# Substitutions in a minibinder against a DUF4435 protein

The target is a bacterial DUF4435 domain-containing protein.

Target sequence: MMIEQVPKILLVEGIDDKKVIEKLFQRRKIVFEDFAVHNCEGLEKLLKILPTQIMAGSYDVMGVIADADEDADQRWRTLRNILTGAGYENVPGVPDAGGVILEDPDEELPKIGVWLMPDNRIDGAVEDFIRLLIPEGDALLPIAEKKVENLIAGKLNRFSVSHRSKALIHTWLAWQERPGKQLGSAITYRFVRTQAYLLDDGRAGCFVRWLKELFR

Starting minibinder: MTKNEKLIIKTVEKGDKLYKENGLTEAIEDIFAILTTEMLEKLGDNKEDKRFLRKMVKDFFKKIQKEEQ

All structures and changes in binding described here are computed, not measured.

## 1. D30R, T36H and V57M

In the starting binder, D30 forms a salt bridge with target K48, T36 rests against target T52 and M55, and V57 also meets M55. Evaluated with D30R, T36H and V57M, the candidate is predicted to bind more weakly than the start, which remains the incumbent. It cannot be placed reliably on the target. Arginine may repel K48 and the larger side chains may crowd M55, but these effects cannot be separated.

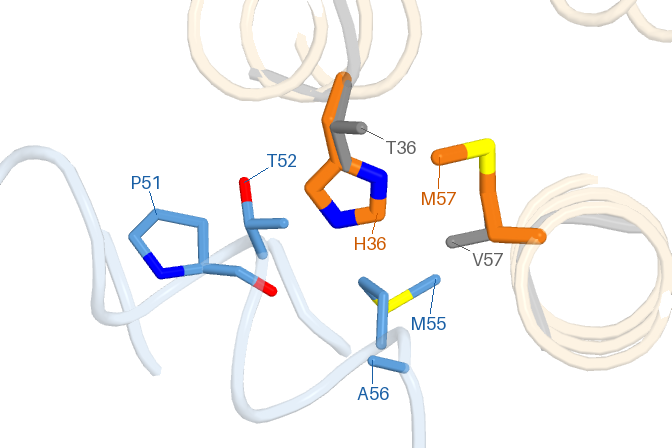
T36H and V57M overlaid on the earlier pose, with old side chains gray, new ones orange, and target P51, T52, M55 and A56 blue. In every panel, a dashed line is a polar contact in that particular model; only those that persist from model to model count as bonds in the text.

## 2. K58F

K58F replaces a lysine in binder helix 3 that lies against target A56. The prediction marks this as probably a worse binder, and K58 stays. No dependable pose emerges; perhaps a rigid ring fits poorly where a flexible lysine can turn toward solvent.

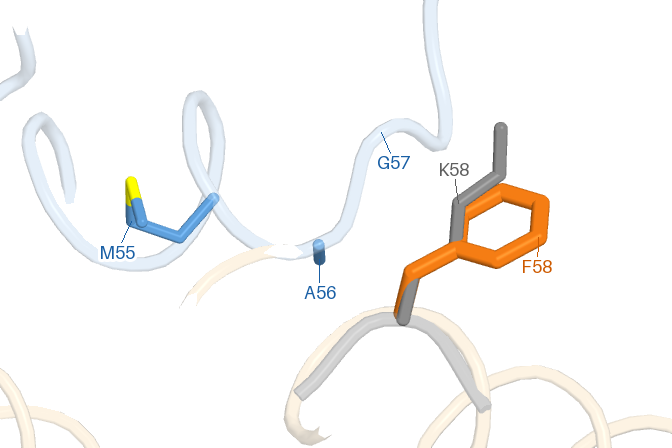
K58F beside target M55, A56 and G57.

## 3. R51S

R51S shortens a helix 3 arginine that leans on target E108 and forms a salt bridge with it. The binder bearing R51S is predicted to stick less well than the incumbent and is set aside. Its placement becomes uncertain. Serine has neither the reach nor the charge of arginine, which suggests that the bridge helps position the helix.

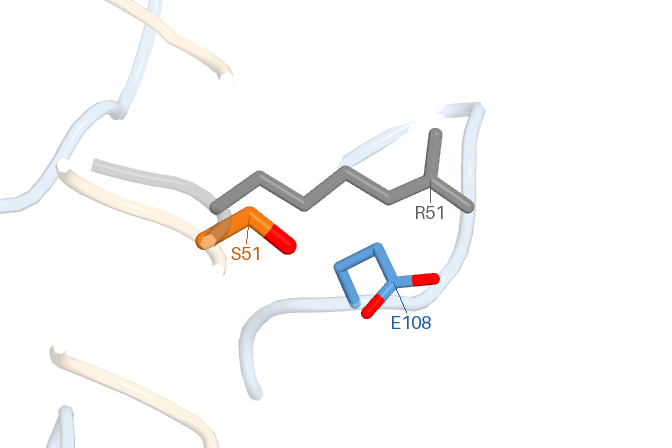
R51S beside target E108.

## 4. L53F

L53F enlarges a helix 3 side chain that contacts target M55. This candidate is predicted to bind more strongly and becomes the incumbent. Binder F53 keeps the same partner, and its ring plausibly offers the methionine a broader nonpolar surface.

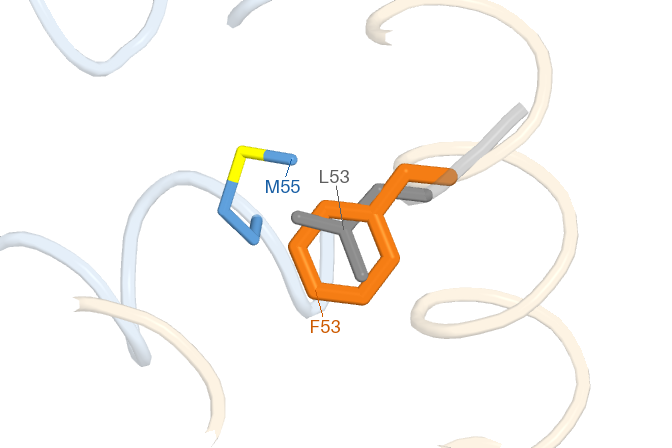
L53F beside target M55.

## 5. A33S, F61M and Q65E

Binder A33 touches target K48, F61 lies against target M1, T52 and A56, and Q65 hydrogen-bonds to target Q5. In the model, A33S, F61M and Q65E probably make a worse binder, so none is kept. S33 adds a hydrogen bond to the K48 backbone, but M61 retains only A56, and E65 loses the bond to Q5 and merely grazes target M1 and M2. The losses along helix 3 may outweigh the new bond.

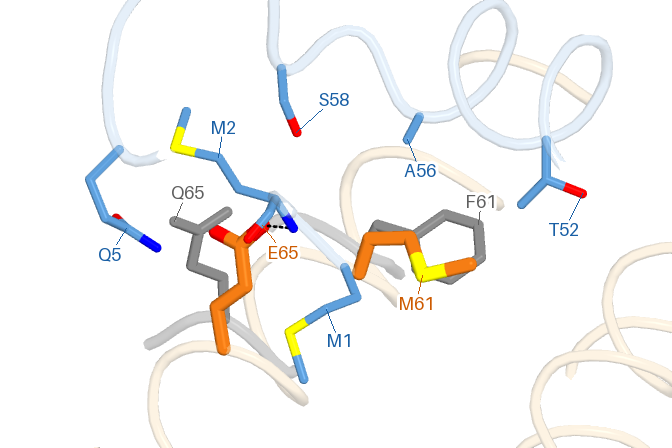
F61M and Q65E with target M1, M2, Q5, T52, A56 and S58.

## 6. L24D, F32Y and R54Q

Binder loop residue L24 contacts target M1, and F32 in helix 2 brushes target T52. Binder R54 lies against target M55 and L109, hydrogen-bonds to the A86 backbone and pairs with E108. The binder bearing L24D, F32Y and R54Q is expected to stick less well, and the incumbent stands.

D24 has no lasting contact, Y32 makes a backbone hydrogen bond with T52, and Q54 keeps M55 while bonding to the E108 backbone. Elsewhere, binder A33 and T36 gain hydrogen bonds to target T52, and binder K47 pairs with target D106. However, binder D30 and R51 lose their salt bridges, and F53 leaves M55. The interface seems to shift to a less favorable arrangement.

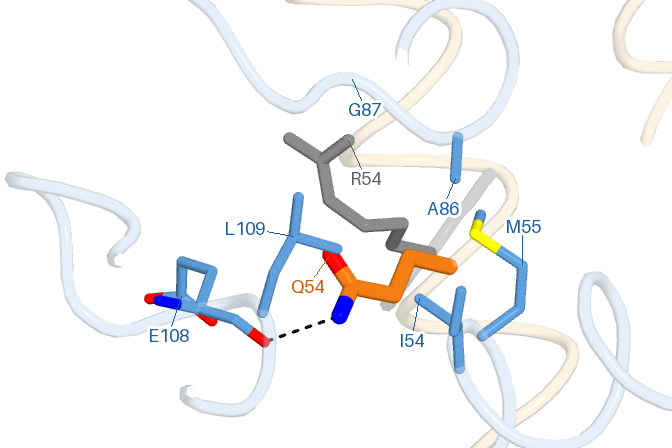
R54Q among target I54, M55, A86, G87, E108 and L109.

## 7. E29Q, T36V and F61Y

In the incumbent, E29 has no stable partner, T36 meets target P51 and M55, and F61 meets target M1, T52 and A56. Evaluated with E29Q, T36V and F61Y, the candidate is predicted to bind more strongly, and all three are carried forward. Q29 remains free, V36 rests on P51 and T52, and Y61 on M1 and A56. Valine may suit the nonpolar proline better than threonine does, although no substitution can be credited individually.

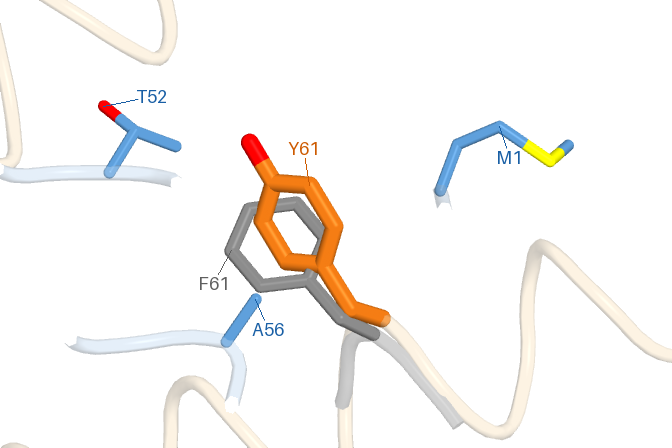
F61Y with target M1, T52 and A56.

## 8. V57F

V57F puts a ring in place of a helix 3 valine that reaches only target M55. By prediction this is probably a far better binder, and it becomes the incumbent. F57 spans target T52, M55 and A56. Binder Y61 gains a hydrogen bond to target Q53, while both it and binder L24 release target M1. The ring likely fills space that valine leaves empty against the target helix.

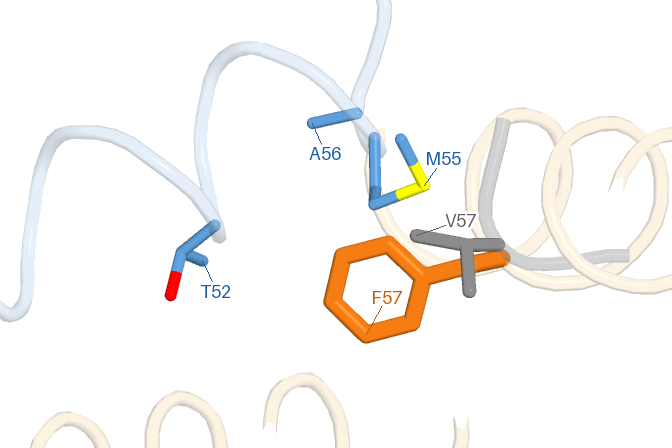
V57F with target T52, M55 and A56.

## 9. F57Y

F57Y adds a hydroxyl to the ring lying across target T52, M55 and A56. The binder bearing it is predicted to stick less well than the incumbent, so F57 stays. Y57 keeps M55 and A56 but loses T52, possibly because the ring shifts to accommodate a polar group that is costly to bury.

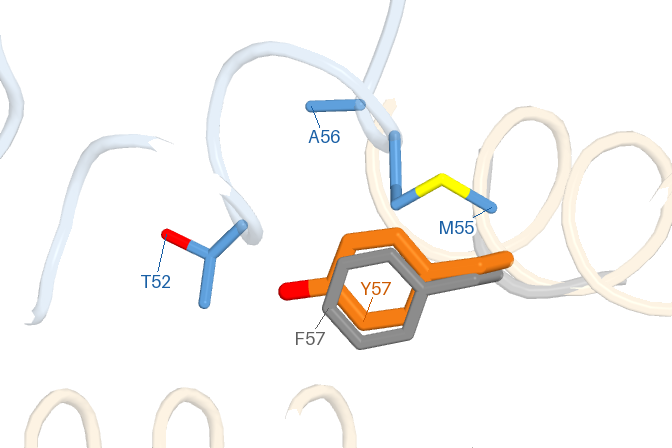
F57Y with target T52, M55 and A56.

## 10. R51N, R54F, F57L and Q65L

Along binder helix 3, R51 pairs with target E108, R54 contacts target M55 and L109, F57 covers target T52, M55 and A56, and Q65 skims target Q5 and S58. With R51N, R54F, F57L and Q65L, computed binding is far weaker, and the candidate is dropped. No reliable pose is found. Removing both arginines and the ring at 57 probably costs electrostatic attraction and packing together.

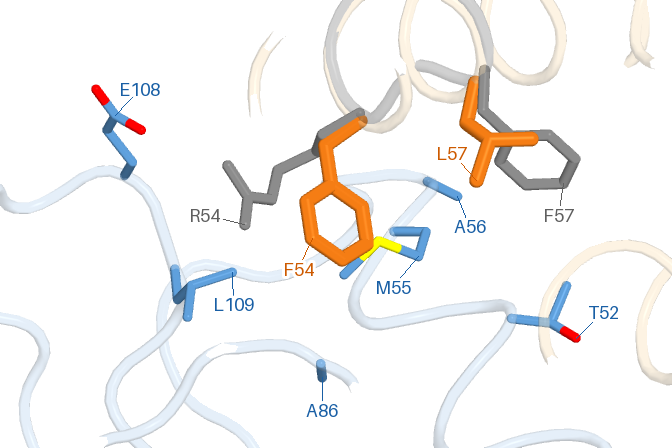
R54F and F57L overlaid on the earlier pose, with target T52, M55, A56, A86, E108 and L109.

## 11. Q29F, K58I and Q69N

Binder Q29 now touches target M1 and hydrogen-bonds to its backbone, K58 lies along target A56 and G57, and terminal Q69 grazes target Q5. Modelled together, Q29F, K58I and Q69N probably give a worse binder and are discarded. F29 scarcely reaches M1, I58 keeps the lysine's partners, and N69 has no persistent contact. The lost hydrogen bond may contribute, as may the removal of positive charge.

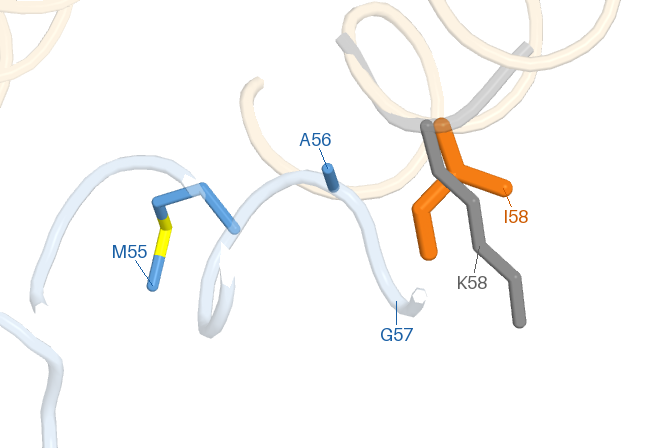
K58I beside target M55, A56 and G57.

## 12. K50R

K50R exchanges a helix 3 lysine that hydrogen-bonds to the backbone of target G85. The binder bearing K50R is predicted to stick far less well than the incumbent, which keeps its lysine. R50 preserves the bond, while binder V36 loses contact with target T52. These small differences do not explain so large a decline.

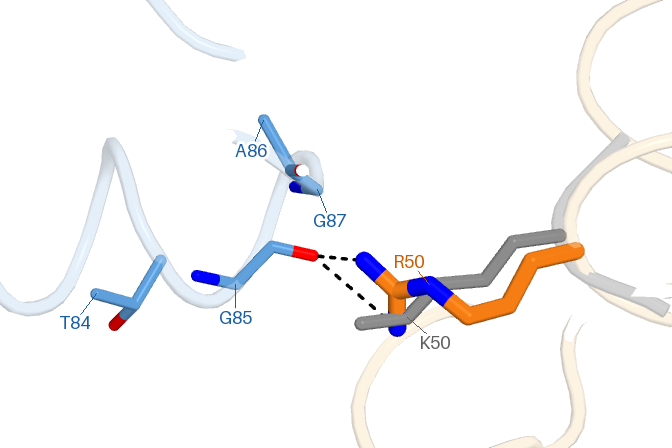
K50R beside target T84, G85, A86 and G87.

## 13. Y61V

Y61V removes a ring that rests on target Q53 and A56, along with its hydrogen bond to Q53. This candidate is predicted to bind more weakly, and Y61 is retained. V61 contacts target M1 and A56, binder F32 also reaches M1, and binder E26 loses a salt bridge with target K45. Valine probably cannot replace the packing and polar contact that tyrosine supplies.

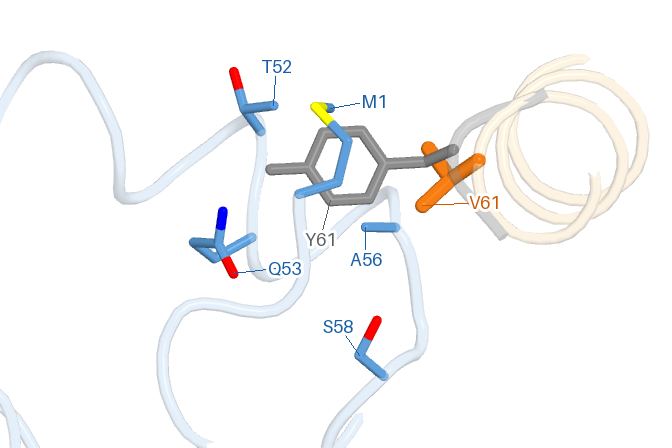
Y61V with target M1, T52, Q53, A56 and S58.

## 14. L24F, I34V, E41A and N46S

Binder L24 only brushes target M1, while I34 and E41 in helix 2 and N46 in the following loop make no sustained contact. The prediction for L24F, I34V, E41A and N46S is that they probably make a better binder, and this becomes the incumbent. F24 settles against target M2, and the other three stay clear of the interface. The new packing is a plausible cause, but effects within the binder cannot be excluded.

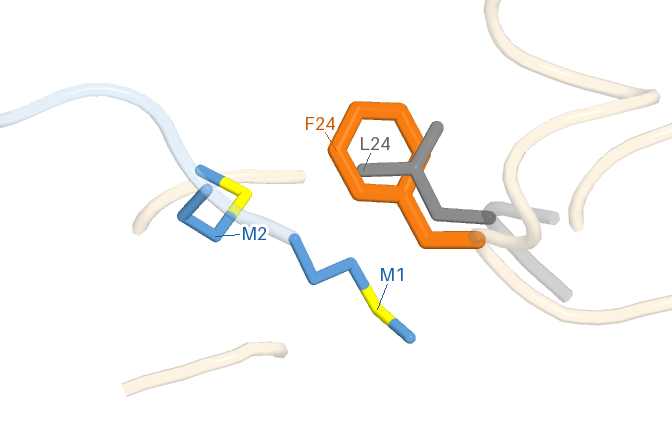
L24F beside target M1 and M2.

## 15. F24I, R51A, Y61R and Q65F

Binder F24 contacts target M2, R51 pairs with target E108, Y61 engages target Q53 and A56, and Q65 skims target Q5 and S58. The binder bearing F24I, R51A, Y61R and Q65F is expected to stick far less well, leaving the incumbent unchanged. Its pose is unresolved. The earlier single substitutions at 51 and 61 suggest that both losses contribute.

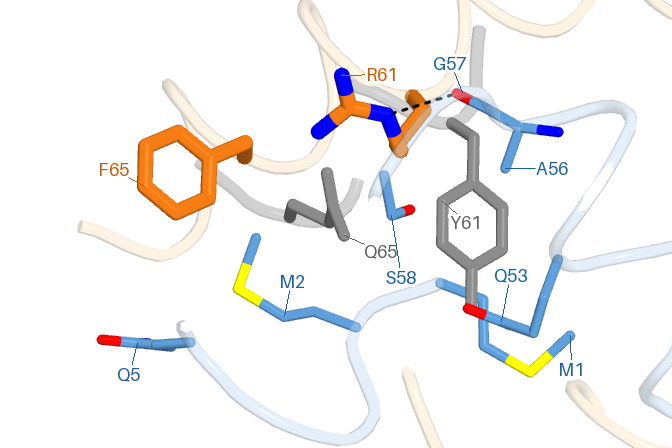
Y61R and Q65F with target M1, M2, Q5, Q53, A56, G57 and S58.

## The resulting design

Candidate 14 is the best overall, with a confidently modelled interface and far stronger predicted binding than the start. It carries L24F, E29Q, I34V, T36V, E41A, N46S, L53F, V57F and F61Y.

Final sequence: MTKNEKLIIKTVEKGDKLYKENGFTEAIQDIFAVLVTEMLAKLGDSKEDKRFFRKMFKDFYKKIQKEEQ

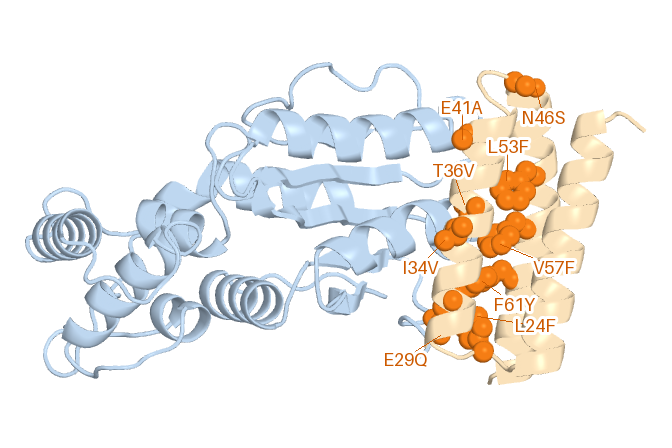
The final complex, with the target pale blue, the binder pale orange and side chains that differ from the start as orange spheres.

## What the target wants

The predictions favor nonpolar coverage of the target helix from P51 to A56, centered on M55. Phenylalanines at binder positions 53 and 57 have the clearest support, with the larger gain at 57. Binder V36 and L40 extend this patch, and tyrosine at 61 combines packing with a hydrogen bond to target Q53. Support for V36, and for F24 against target M2, comes only from combined substitutions.

Around this center, the predictions favor keeping the binder's charged side chains: R51 against target E108, K50 at the target G85 backbone, and K58 along target A56 and G57. The final model also pairs binder E26, D30 and K47 with target K45, K48 and E89, respectively, and lays binder R54 against target M55 and L109, although none of these is tested alone.

The substitutions to avoid, on these predictions, are a short residue at 51, tyrosine at 57, phenylalanine at 58, valine at 61 and even the charge-preserving arginine at 50.